The target is YjbR protein from Actinomycetes, and the binder is a nanobody, a single antibody domain that grips with three loops, CDR1 to CDR3. No binding has been measured here: structures and outcomes alike are computed. Numbering simply runs along each chain as shown.

Target sequence: MTLEEVVRYVESLPHVKRKGTEAQPAWYVHDRLVVRQQDSQTLVIRVPLSRRESLLEEYPDTFGVPPRMEAHHKVEAYLEQAEPQAVRTAIDLAWEMQCRTSGSP

Starting nanobody: EVQLQESGGGLVQAGGSLRLSCAASGSTEDIHIWGWYRQAPGKQREVVAVILSSGGTDYVDSVKGRFTISRDNAKNTVYLQMNSLKPEDTAVYYCNVRIFSYEVYEEWGKGTLVTVSS

Computed backbone of the complex, before any changes:
């Protein structure tokens, strides 16, 4: 999967704003991170913990969770070997999580 | 190609309710996002509510708790239930769909006018 395909998809989602640098863009909804580029071939996606294990099991070549991320609502996605549908699903889950947590008091 | 038809707009007093409908026809299988947008006189078009094919929803803060987006997949129709209407809700309301297939593109309805009198 290419970064260009990721950009087209995430920027098609409502309320999404691009931040960060040109070399390391990040996408936010309601000032909360949905996905960011970690390096040229790796994304970090804010997936809810309740869905993370099933994504890792279903798409073991697409996603990983290094030890530093185990306690966080995150996965790494490895674009060179990623299933595009898996990445889109993770981005949708991230968007939905961040939209739900944006409730104002 | 997708065609959109809005209905349900009209004149209502403050505190009243309206239900907008948007029926989609044509090649609707690739619709990923359904949305309601509005444009008040002298303002830019703004998003009101969206619903993803996954079921996720979001609303602009000014309508949270008052408006509900829903869809009926069997009828290819999305609804906007608008309760506790305020004069500030006066606008032309547009249905929008975002289609994610080979390319990402949008289709817009022609709009339906909602007028809320004080």
């Amino acid at each position: 999967m290419t970064l260009e395909e990721v950009v087209r998809y995430v920027e098609s989602l409502p309320h999404v704003k691009r931040k960060g640098t040109e070399a390391q863009p990040a996408w936010y909804v309601h000032d909360r991170l949905v996905v960011r580029q970690q390096d040229s071939q790796t994304l970090v996606i804010r997936v809810p913990l309740s869905r993370r294990e099933s994504l890792l099991e279903e798409y073991p070549d697409t996603f990983g969770v290094p030890p530093r991320m185990e306690a966080h609502h995150k996965v790494e996605a490895y674009l060179e070997q990623a299933e595009p549908q898996a990445v889109r699903t993770a981005i949708d889950l991230a968007w939905e999580m961040q939209c739900r947590t944006s409730g104002s008091p | 190609e997708v065609q959109l038809q809005e209905s349900g707009g009209g004149l209502v007093q403050a505190g009243g309710s309206l239900r907008l409908s948007c029926a989609a026809s044509g090649s609707t299988e690739d619709i990923h996002i359904w949305g309601w947008y509005r444009q008040a006189p002298g303002k830019q078009r703004e998003v009101v509510a969206v619903i993803l094919s996954s079921g996720g929803t979001d609303y602009v803060d000014s309508v949270k708790g008052r408006f509900t987006i829903s869809r009926d997949n069997a009828k290819n129709t999305v609804y906007l239930q608008m309760n506790s209407l305020k004069p500030e809700d006066t606008a032309v309301y547009y249905c929008n769909v975002r289609i994610f297939s080979y390319e990402v593109y949008e289709e817009w309805g022609k709009g339906t006018l909602v007028t809320v009198s004080s």

The starting nanobody is modelled against target helices carrying Y9, R88, D92 and W95, and the loop L13, P14 and H15. In CDR1, H32 packs against Y9 and hydrogen-bonds to it, while I33 rests on L13 and P14. Framework V47 meets H15. In CDR2, V50 covers P14 and W95, L52 covers D92 and W95, and D58 hydrogen-bonds to H15 and H30 while touching H15, W95 and C99. In CDR3, R98 hydrogen-bonds to the backbone of S12, and F100 lies on Y9 and R88.

Each step below changes the incumbent, the best design so far. A variant that comes out ahead becomes the incumbent; otherwise all its changes are dropped.

What does S101D/Y102E/Y105T do in CDR3, where none of the three old residues has a steady target contact?

Prediction: the variant comes out behind, so the starting design remains the incumbent. The model gives no reliable placement for the new side chains, and the contacts don't explain the result. Two added negative charges may disturb the loop, but that is only an inference.

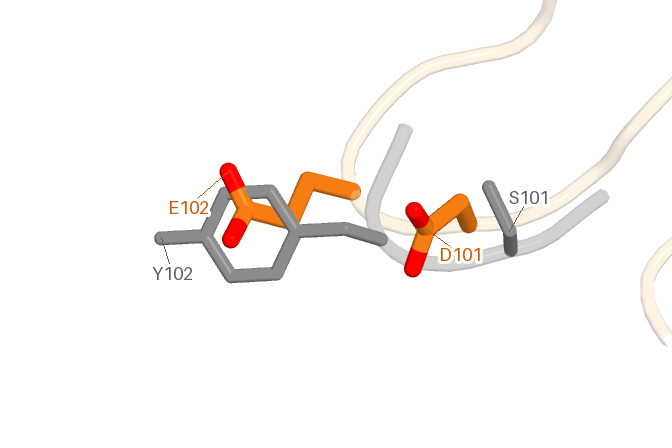
Close-up of S101D and Y102E, with old side chains gray and new ones orange; no target residue, which would be blue, is close enough to be drawn. Only one of the repeated predictions is pictured each time, with dashes for its possible hydrogen bonds; the discussion ignores those that don't recur across predictions.

What follows from H32N/S53R/D58Y? H32 packs on and hydrogen-bonds to Y9, S53 touches nothing steadily, and D58 bonds to H15 and H30 beside W95 and C99.

Prediction: computed binding goes up by a large margin, and this becomes the incumbent. N32 still packs on Y9, R53 now lies along Q85, and Y58 covers P14, H15 and W95 while keeping a hydrogen bond to H15. The whole pose shifts: I33 reaches Y9 and S12, the backbone of S54 bonds to D92, and V50 lets go of W95. A broad aromatic ring at 58 probably suits this patch better than a small acid, though the three changes are not separated.

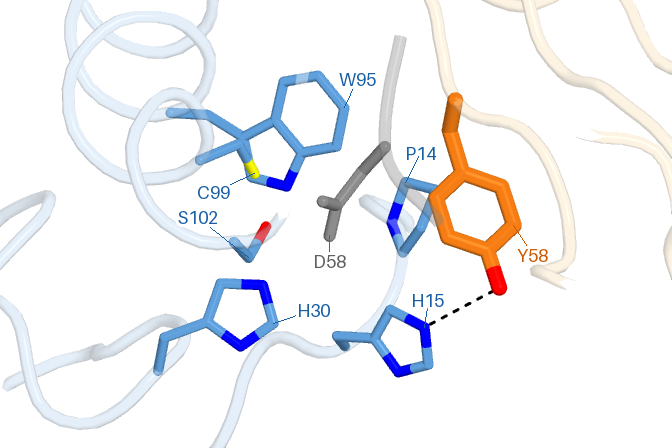
Close-up of D58Y with target residues P14, H15, H30, W95, C99 and S102.

How does the incumbent take R53N/G56E/R98G? R53 packs on Q85, G56 grazes W95 and E96, and R98 lightly touches S12.

Prediction: the combination is strongly harmful, and the incumbent stays. No trustworthy pose emerges from which to read new contacts. Two long, positively charged side chains are lost at once, which may cost reach toward the target.

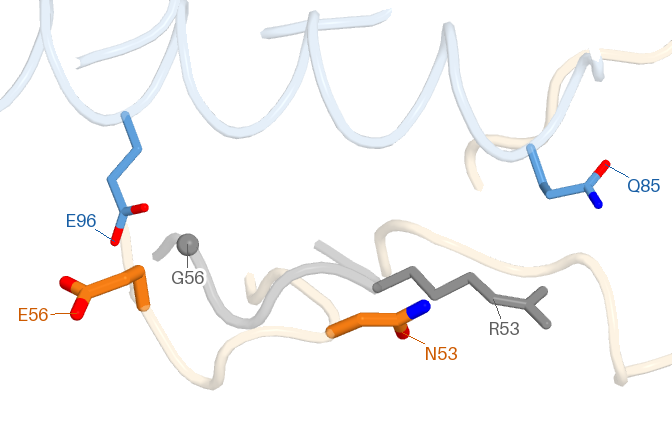
Close-up of R53N and G56E with target residues Q85 and E96.

What does R98P do on its own, at a CDR3 position that lightly touches S12?

Prediction: this single change is highly damaging, and the incumbent holds. The modelled interface is no longer dependable. Proline removes the positive charge and also stiffens the backbone, so either could be responsible.

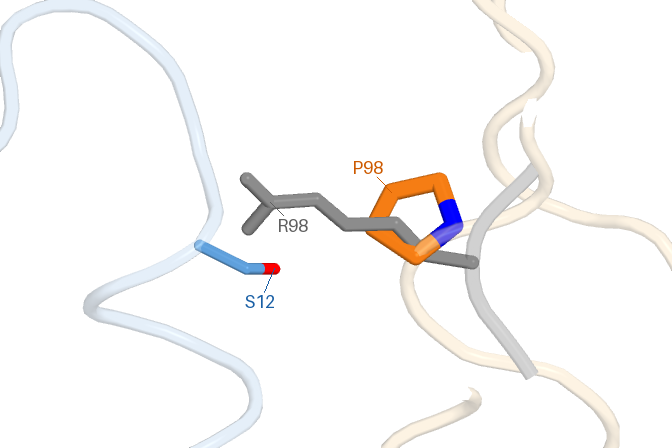
Close-up of R98P with target residue S12.

And V50G alone, in CDR2, where the valine packs on P14?

Prediction: computed binding goes down sharply, so V50 is kept. The variant's contacts can't be read with confidence. Glycine has no side chain to offer P14, and the likely cost is that lost greasy contact.

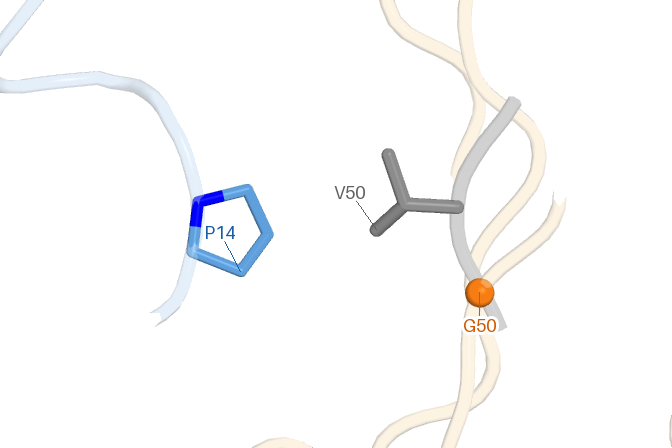
Close-up of V50G with target residue P14.

What if N32I/R98K/V104F are combined? N32 packs on Y9, R98 skims S12, and V104 packs on R8.

Prediction: the variant comes out far behind, and the incumbent is unchanged. The model doesn't commit to a new arrangement. Isoleucine gives up the polar group of N32, a plausible loss beside the hydroxyl of Y9, but the step can't say which change does the harm.

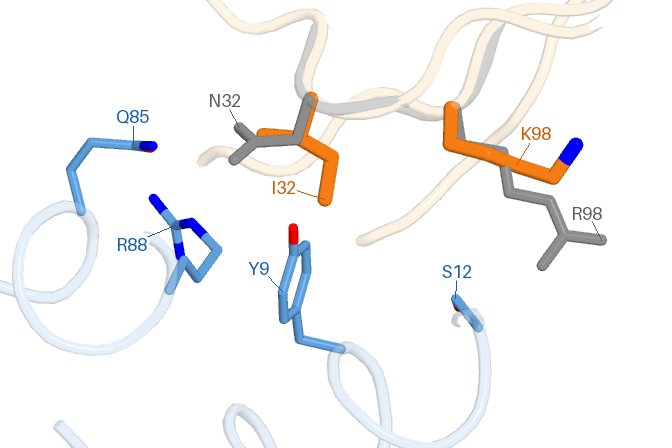
Close-up of N32I and R98K, laid onto the earlier design's pose, with target residues Y9, S12, Q85 and R88.

Can I33M/L52I/G56Y fit? I33 packs on Y9 and S12, L52 on L13, D92 and W95, and G56 only brushes W95 and E96.

Prediction: the trio is predicted to impair binding severely, and the incumbent survives. Its new contacts are too uncertain to describe. Swapping glycine for bulky tyrosine is the biggest alteration in size, and crowding is a reasonable suspicion.

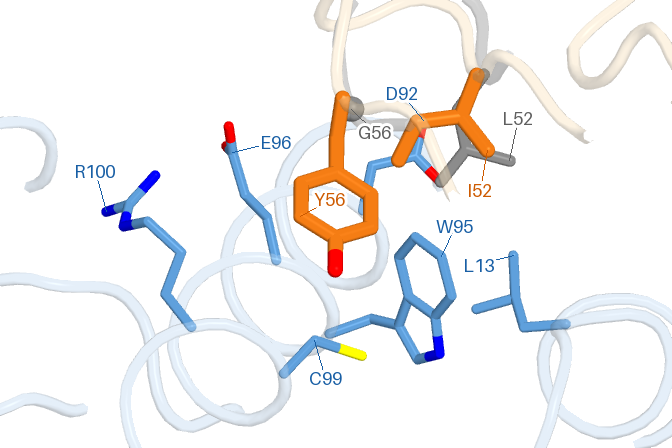
Close-up of L52I and G56Y with target residues L13, D92, W95, E96, C99 and R100.

How does I33L/T57N/Y58F fare? I33 sits on Y9 and S12, T57 grazes W95, and Y58 packs on P14, H15 and W95 with a hydrogen bond to H15.

Prediction: it is far more harmful than helpful, and the incumbent remains. The pose is unreliable. Phenylalanine keeps the ring of Y58 but lacks the hydroxyl, so the bond to H15 may be part of what is missed.

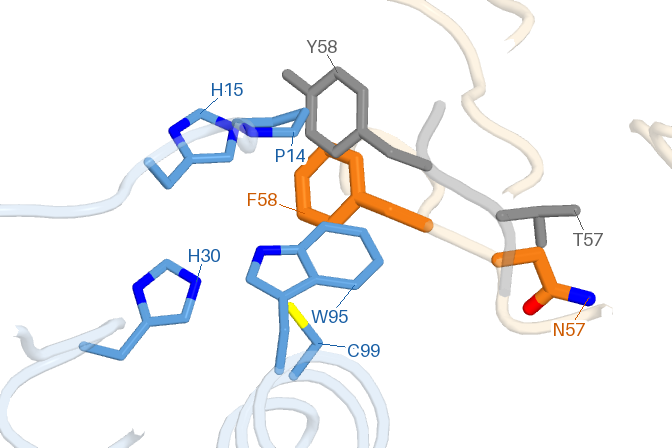
Close-up of T57N and Y58F with target residues P14, H15, H30, W95 and C99.

What changes with T57L/F100Y/Y102G? T57 grazes W95, F100 packs on Y9, S12 and R88, and Y102 has no steady contact.

Prediction: the variant falls behind, though not drastically, and is set aside. Here the contacts are readable: L57 still only grazes W95, Y100 packs on Y9 and R88 and gains a hydrogen bond to S12, G102 touches nothing steadily, and R98 packs on S12. These contacts look sound, so they don't explain the loss.

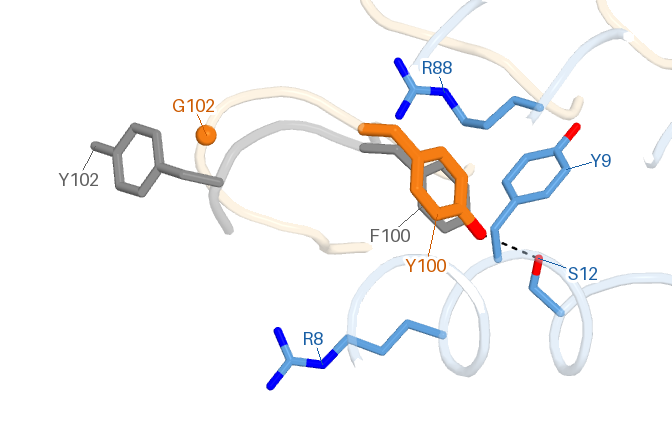
Close-up of F100Y and Y102G with target residues R8, Y9, S12 and R88.

What happens under I33F/L52S/Y58F? I33 packs on Y9 and S12, L52 on L13, D92 and W95, and Y58 on P14, H15 and W95 while bonding to H15.

Prediction: computed binding drops a long way, leaving the incumbent in place. The model offers no firm contacts. Serine is small and polar where L52 supplied greasy surface, a likely weakness beside L13 and W95.

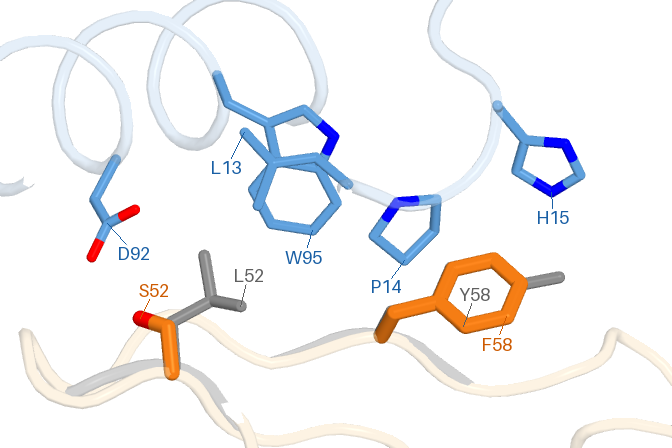
Close-up of L52S and Y58F, laid onto the earlier design's pose, with target residues L13, P14, H15, D92 and W95.

Is there room for N32Y/V50Y/G56R? N32 packs on Y9, V50 on P14, and G56 barely meets W95 and E96.

Prediction: the set is severely damaging, and the incumbent is retained. No settled interface appears. All three replacements are larger, so crowding is the simplest inference, with no single change to blame.

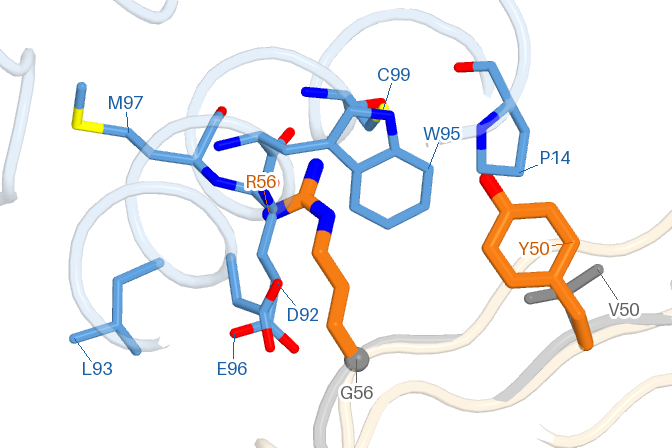
Close-up of V50Y and G56R, laid onto the earlier design's pose, with target residues P14, D92, L93, W95, E96, M97 and C99.

What of I33T/L52R/R98N? I33 covers Y9 and S12, L52 covers L13, D92 and W95, and R98 lightly touches S12.

Prediction: this variant also lands far behind, and none of it is kept. Its contacts can't be trusted. Two greasy side chains become polar or charged, which probably weakens the packing around L13 and W95.

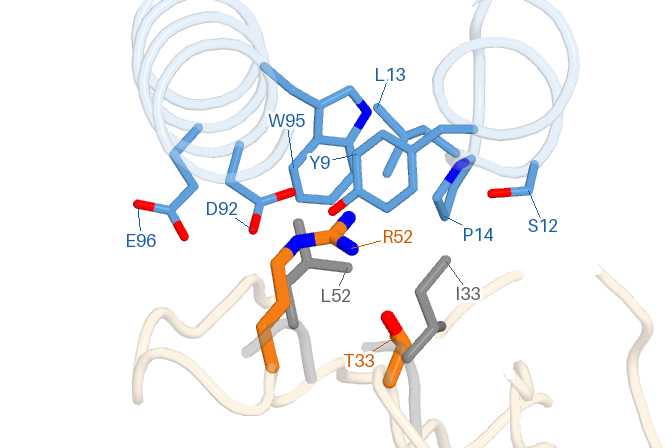
Close-up of I33T and L52R with target residues Y9, S12, L13, P14, D92, W95 and E96.

How do N32H/R53S/S54T behave together? N32 packs on Y9, R53 on Q85, and S54 packs on D92 and hydrogen-bonds to it through both side chain and backbone.

Prediction: binding is expected to suffer heavily, so the incumbent stands. H32 only grazes R88, S53 has no steady contact, and T54 packs on D92 without the listed hydrogen bonds. The lost contacts with Y9 and Q85 fit the result, but the three changes remain entangled.

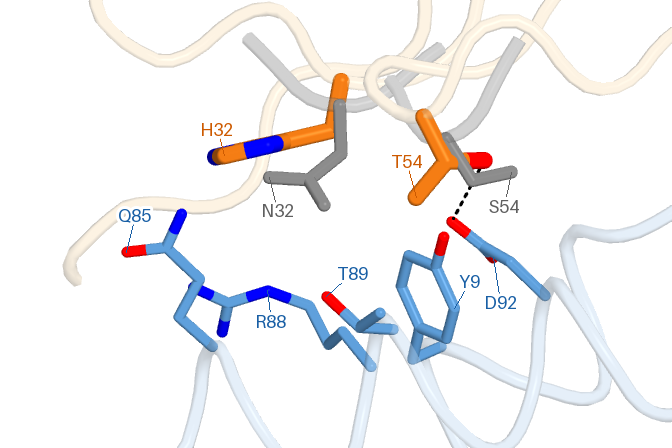
Close-up of N32H and S54T with target residues Y9, Q85, R88, T89 and D92.

What does R98L do by itself, where the arginine lightly touches S12?

Prediction: the change is harmful, though less so than the steepest losses, and R98 stays. L98 still just touches S12, while neighboring F100 loses its packing there. Leucine has no positive charge, which may matter at this position.

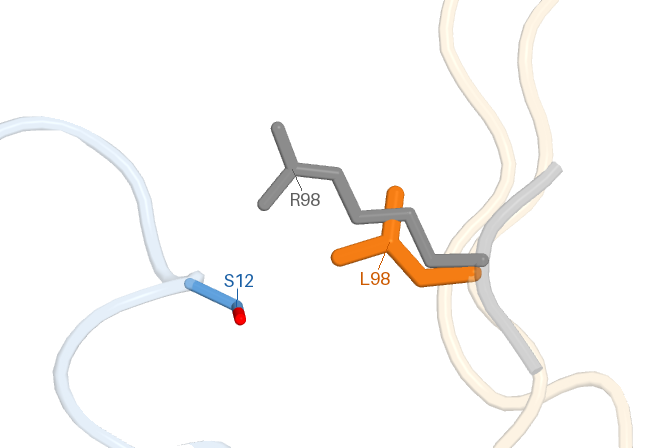
Close-up of R98L with target residue S12.

Could lysines serve in N32H/L52K/R53K? N32 packs on Y9, L52 on L13, D92 and W95, and R53 on Q85.

Prediction: they come out well behind, and the incumbent is untouched. The new placement is too doubtful to interpret. K53 keeps the charge of arginine, but K52 puts charge where a greasy side chain packed, a more likely source of trouble.

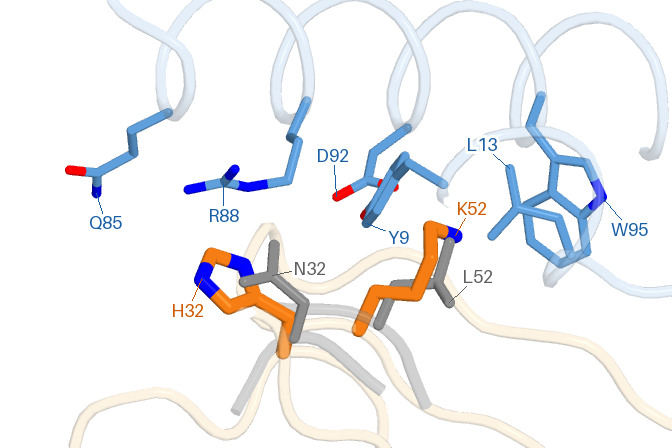
Close-up of N32H and L52K with target residues Y9, L13, Q85, R88, D92 and W95.

What results from V50L/Y58D/R98F? V50 packs on P14, Y58 packs on P14, H15 and W95 and bonds to H15, and R98 touches S12 lightly.

Prediction: the effect is strongly damaging, and the incumbent persists. No dependable contacts can be listed. Aspartate gives up the broad ring of Y58, a probable loss, though its partners may contribute.

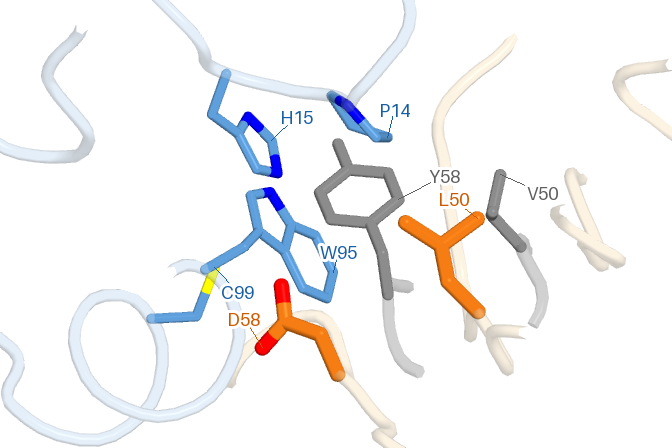
Close-up of V50L and Y58D with target residues P14, H15, W95 and C99.

What does R98K/Y102G/V104L bring to CDR3? R98 touches S12 lightly, Y102 has no steady contact, and V104 packs on R8.

Prediction: the trio is advantageous, and it becomes the incumbent. K98 keeps the light touch on S12, the backbone of G102 hydrogen-bonds to R8, and L104 brushes R8 and S12, while F100 loses S12. Lysine preserves the positive charge at 98, and the new bond to R8 may help, but credit belongs to the set.

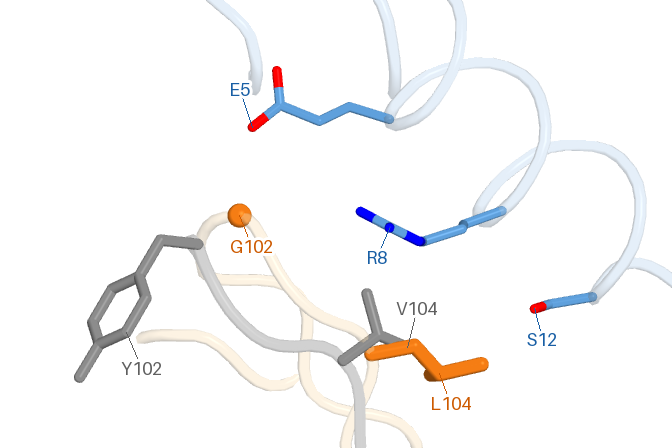
Close-up of Y102G and V104L with target residues E5, R8 and S12.

Does the new incumbent accept L52I/R53T/Y58F? L52 packs on L13, D92 and W95, R53 on Q85, and Y58 on P14, H15 and W95 with its bond to H15.

Prediction: computed binding falls steeply, so these changes are dropped. I52 loses L13, T53 has no steady contact, and F58 keeps its packing but not its hydrogen bond. N32 also loses a bond to Q85, and S54 its contacts with D92; I33 gains L13 and F100 gains E5. Several polar contacts vanish together, a likely reason.

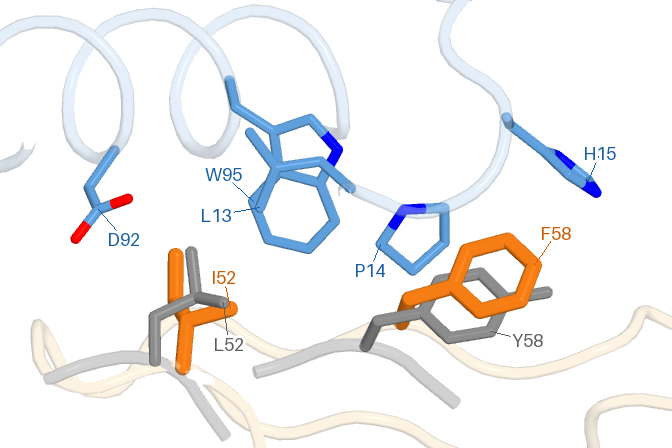
Close-up of L52I and Y58F with target residues L13, P14, H15, D92 and W95.

What does S54T do alone, where the serine packs on D92 and hydrogen-bonds to D92 and E96?

Prediction: it is helpful, and T54 enters the incumbent. The threonine keeps both hydrogen bonds and now packs on T89, D92 and L93. Its extra methyl group probably adds greasy contact without giving up the hydroxyl.

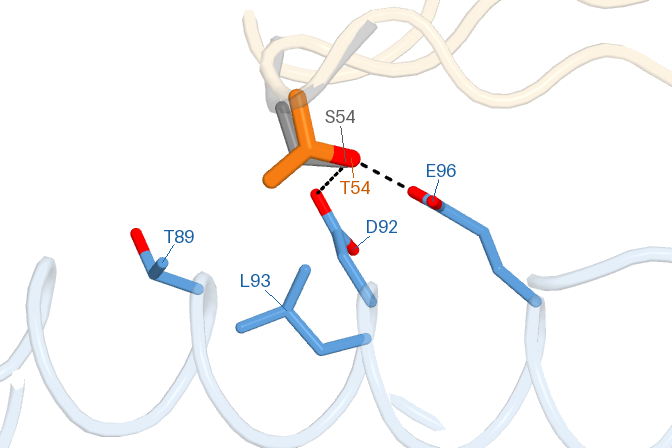
Close-up of S54T with target residues T89, D92, L93 and E96.

This last incumbent is the best design overall, predicted to be far ahead of the start. It carries H32N/S53R/S54T/D58Y/R98K/Y102G/V104L.

Final nanobody: EVQLQESGGGLVQAGGSLRLSCAASGSTEDINIWGWYRQAPGKQREVVAVILRTGGTYYVDSVKGRFTISRDNAKNTVYLQMNSLKPEDTAVYYCNVKIFSGELYEEWGKGTLVTVSS

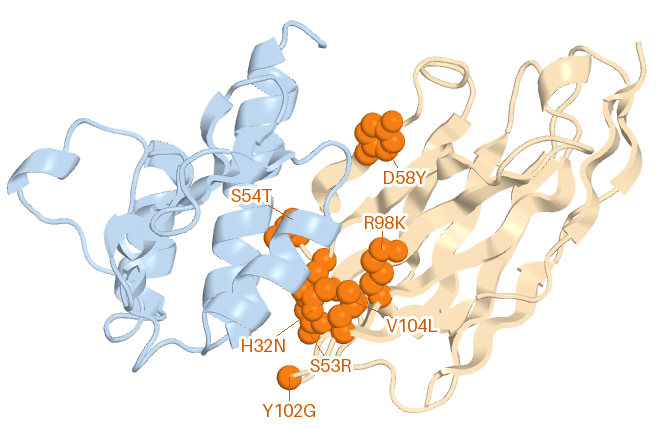
The whole final complex, with the target pale blue, the binder pale orange and the side chains that differ from the start as orange spheres.

What does this target want from a binder? The predictions favor a compact greasy center: I33 on Y9 and S12, V50 on P14, and L52 on L13, D92 and W95. Losing the side chain at 50 is damaging by itself; larger residues there, and every substitute at 33 or 52, fail only in combinations, so the case for the originals is suggestive.

Around that center, the predictions favor polar side chains that also pack. Y58 pairs an aromatic ring with a hydrogen bond to H15, and neither phenylalanine nor a return to aspartate succeeds in the mixtures tried. N32 meets Y9 and Q85, and R53 lies on Q85. At 54, threonine is the clearest single gain, bonding to D92 and E96 while packing on T89 and L93.

In CDR3, F100 packs on Y9 and R88, while E103 forms a salt bridge with R8, beside L104 and the backbone of G102. Position 98 seems to want a positive charge: proline and leucine each lose alone, while lysine succeeds in one set and fails in another.

The things to avoid are an empty side chain at 50, charge at 52, and probably bulk at 56, where glycine's backbone bonds to E96 in the final model. The last two warnings rest on combined changes.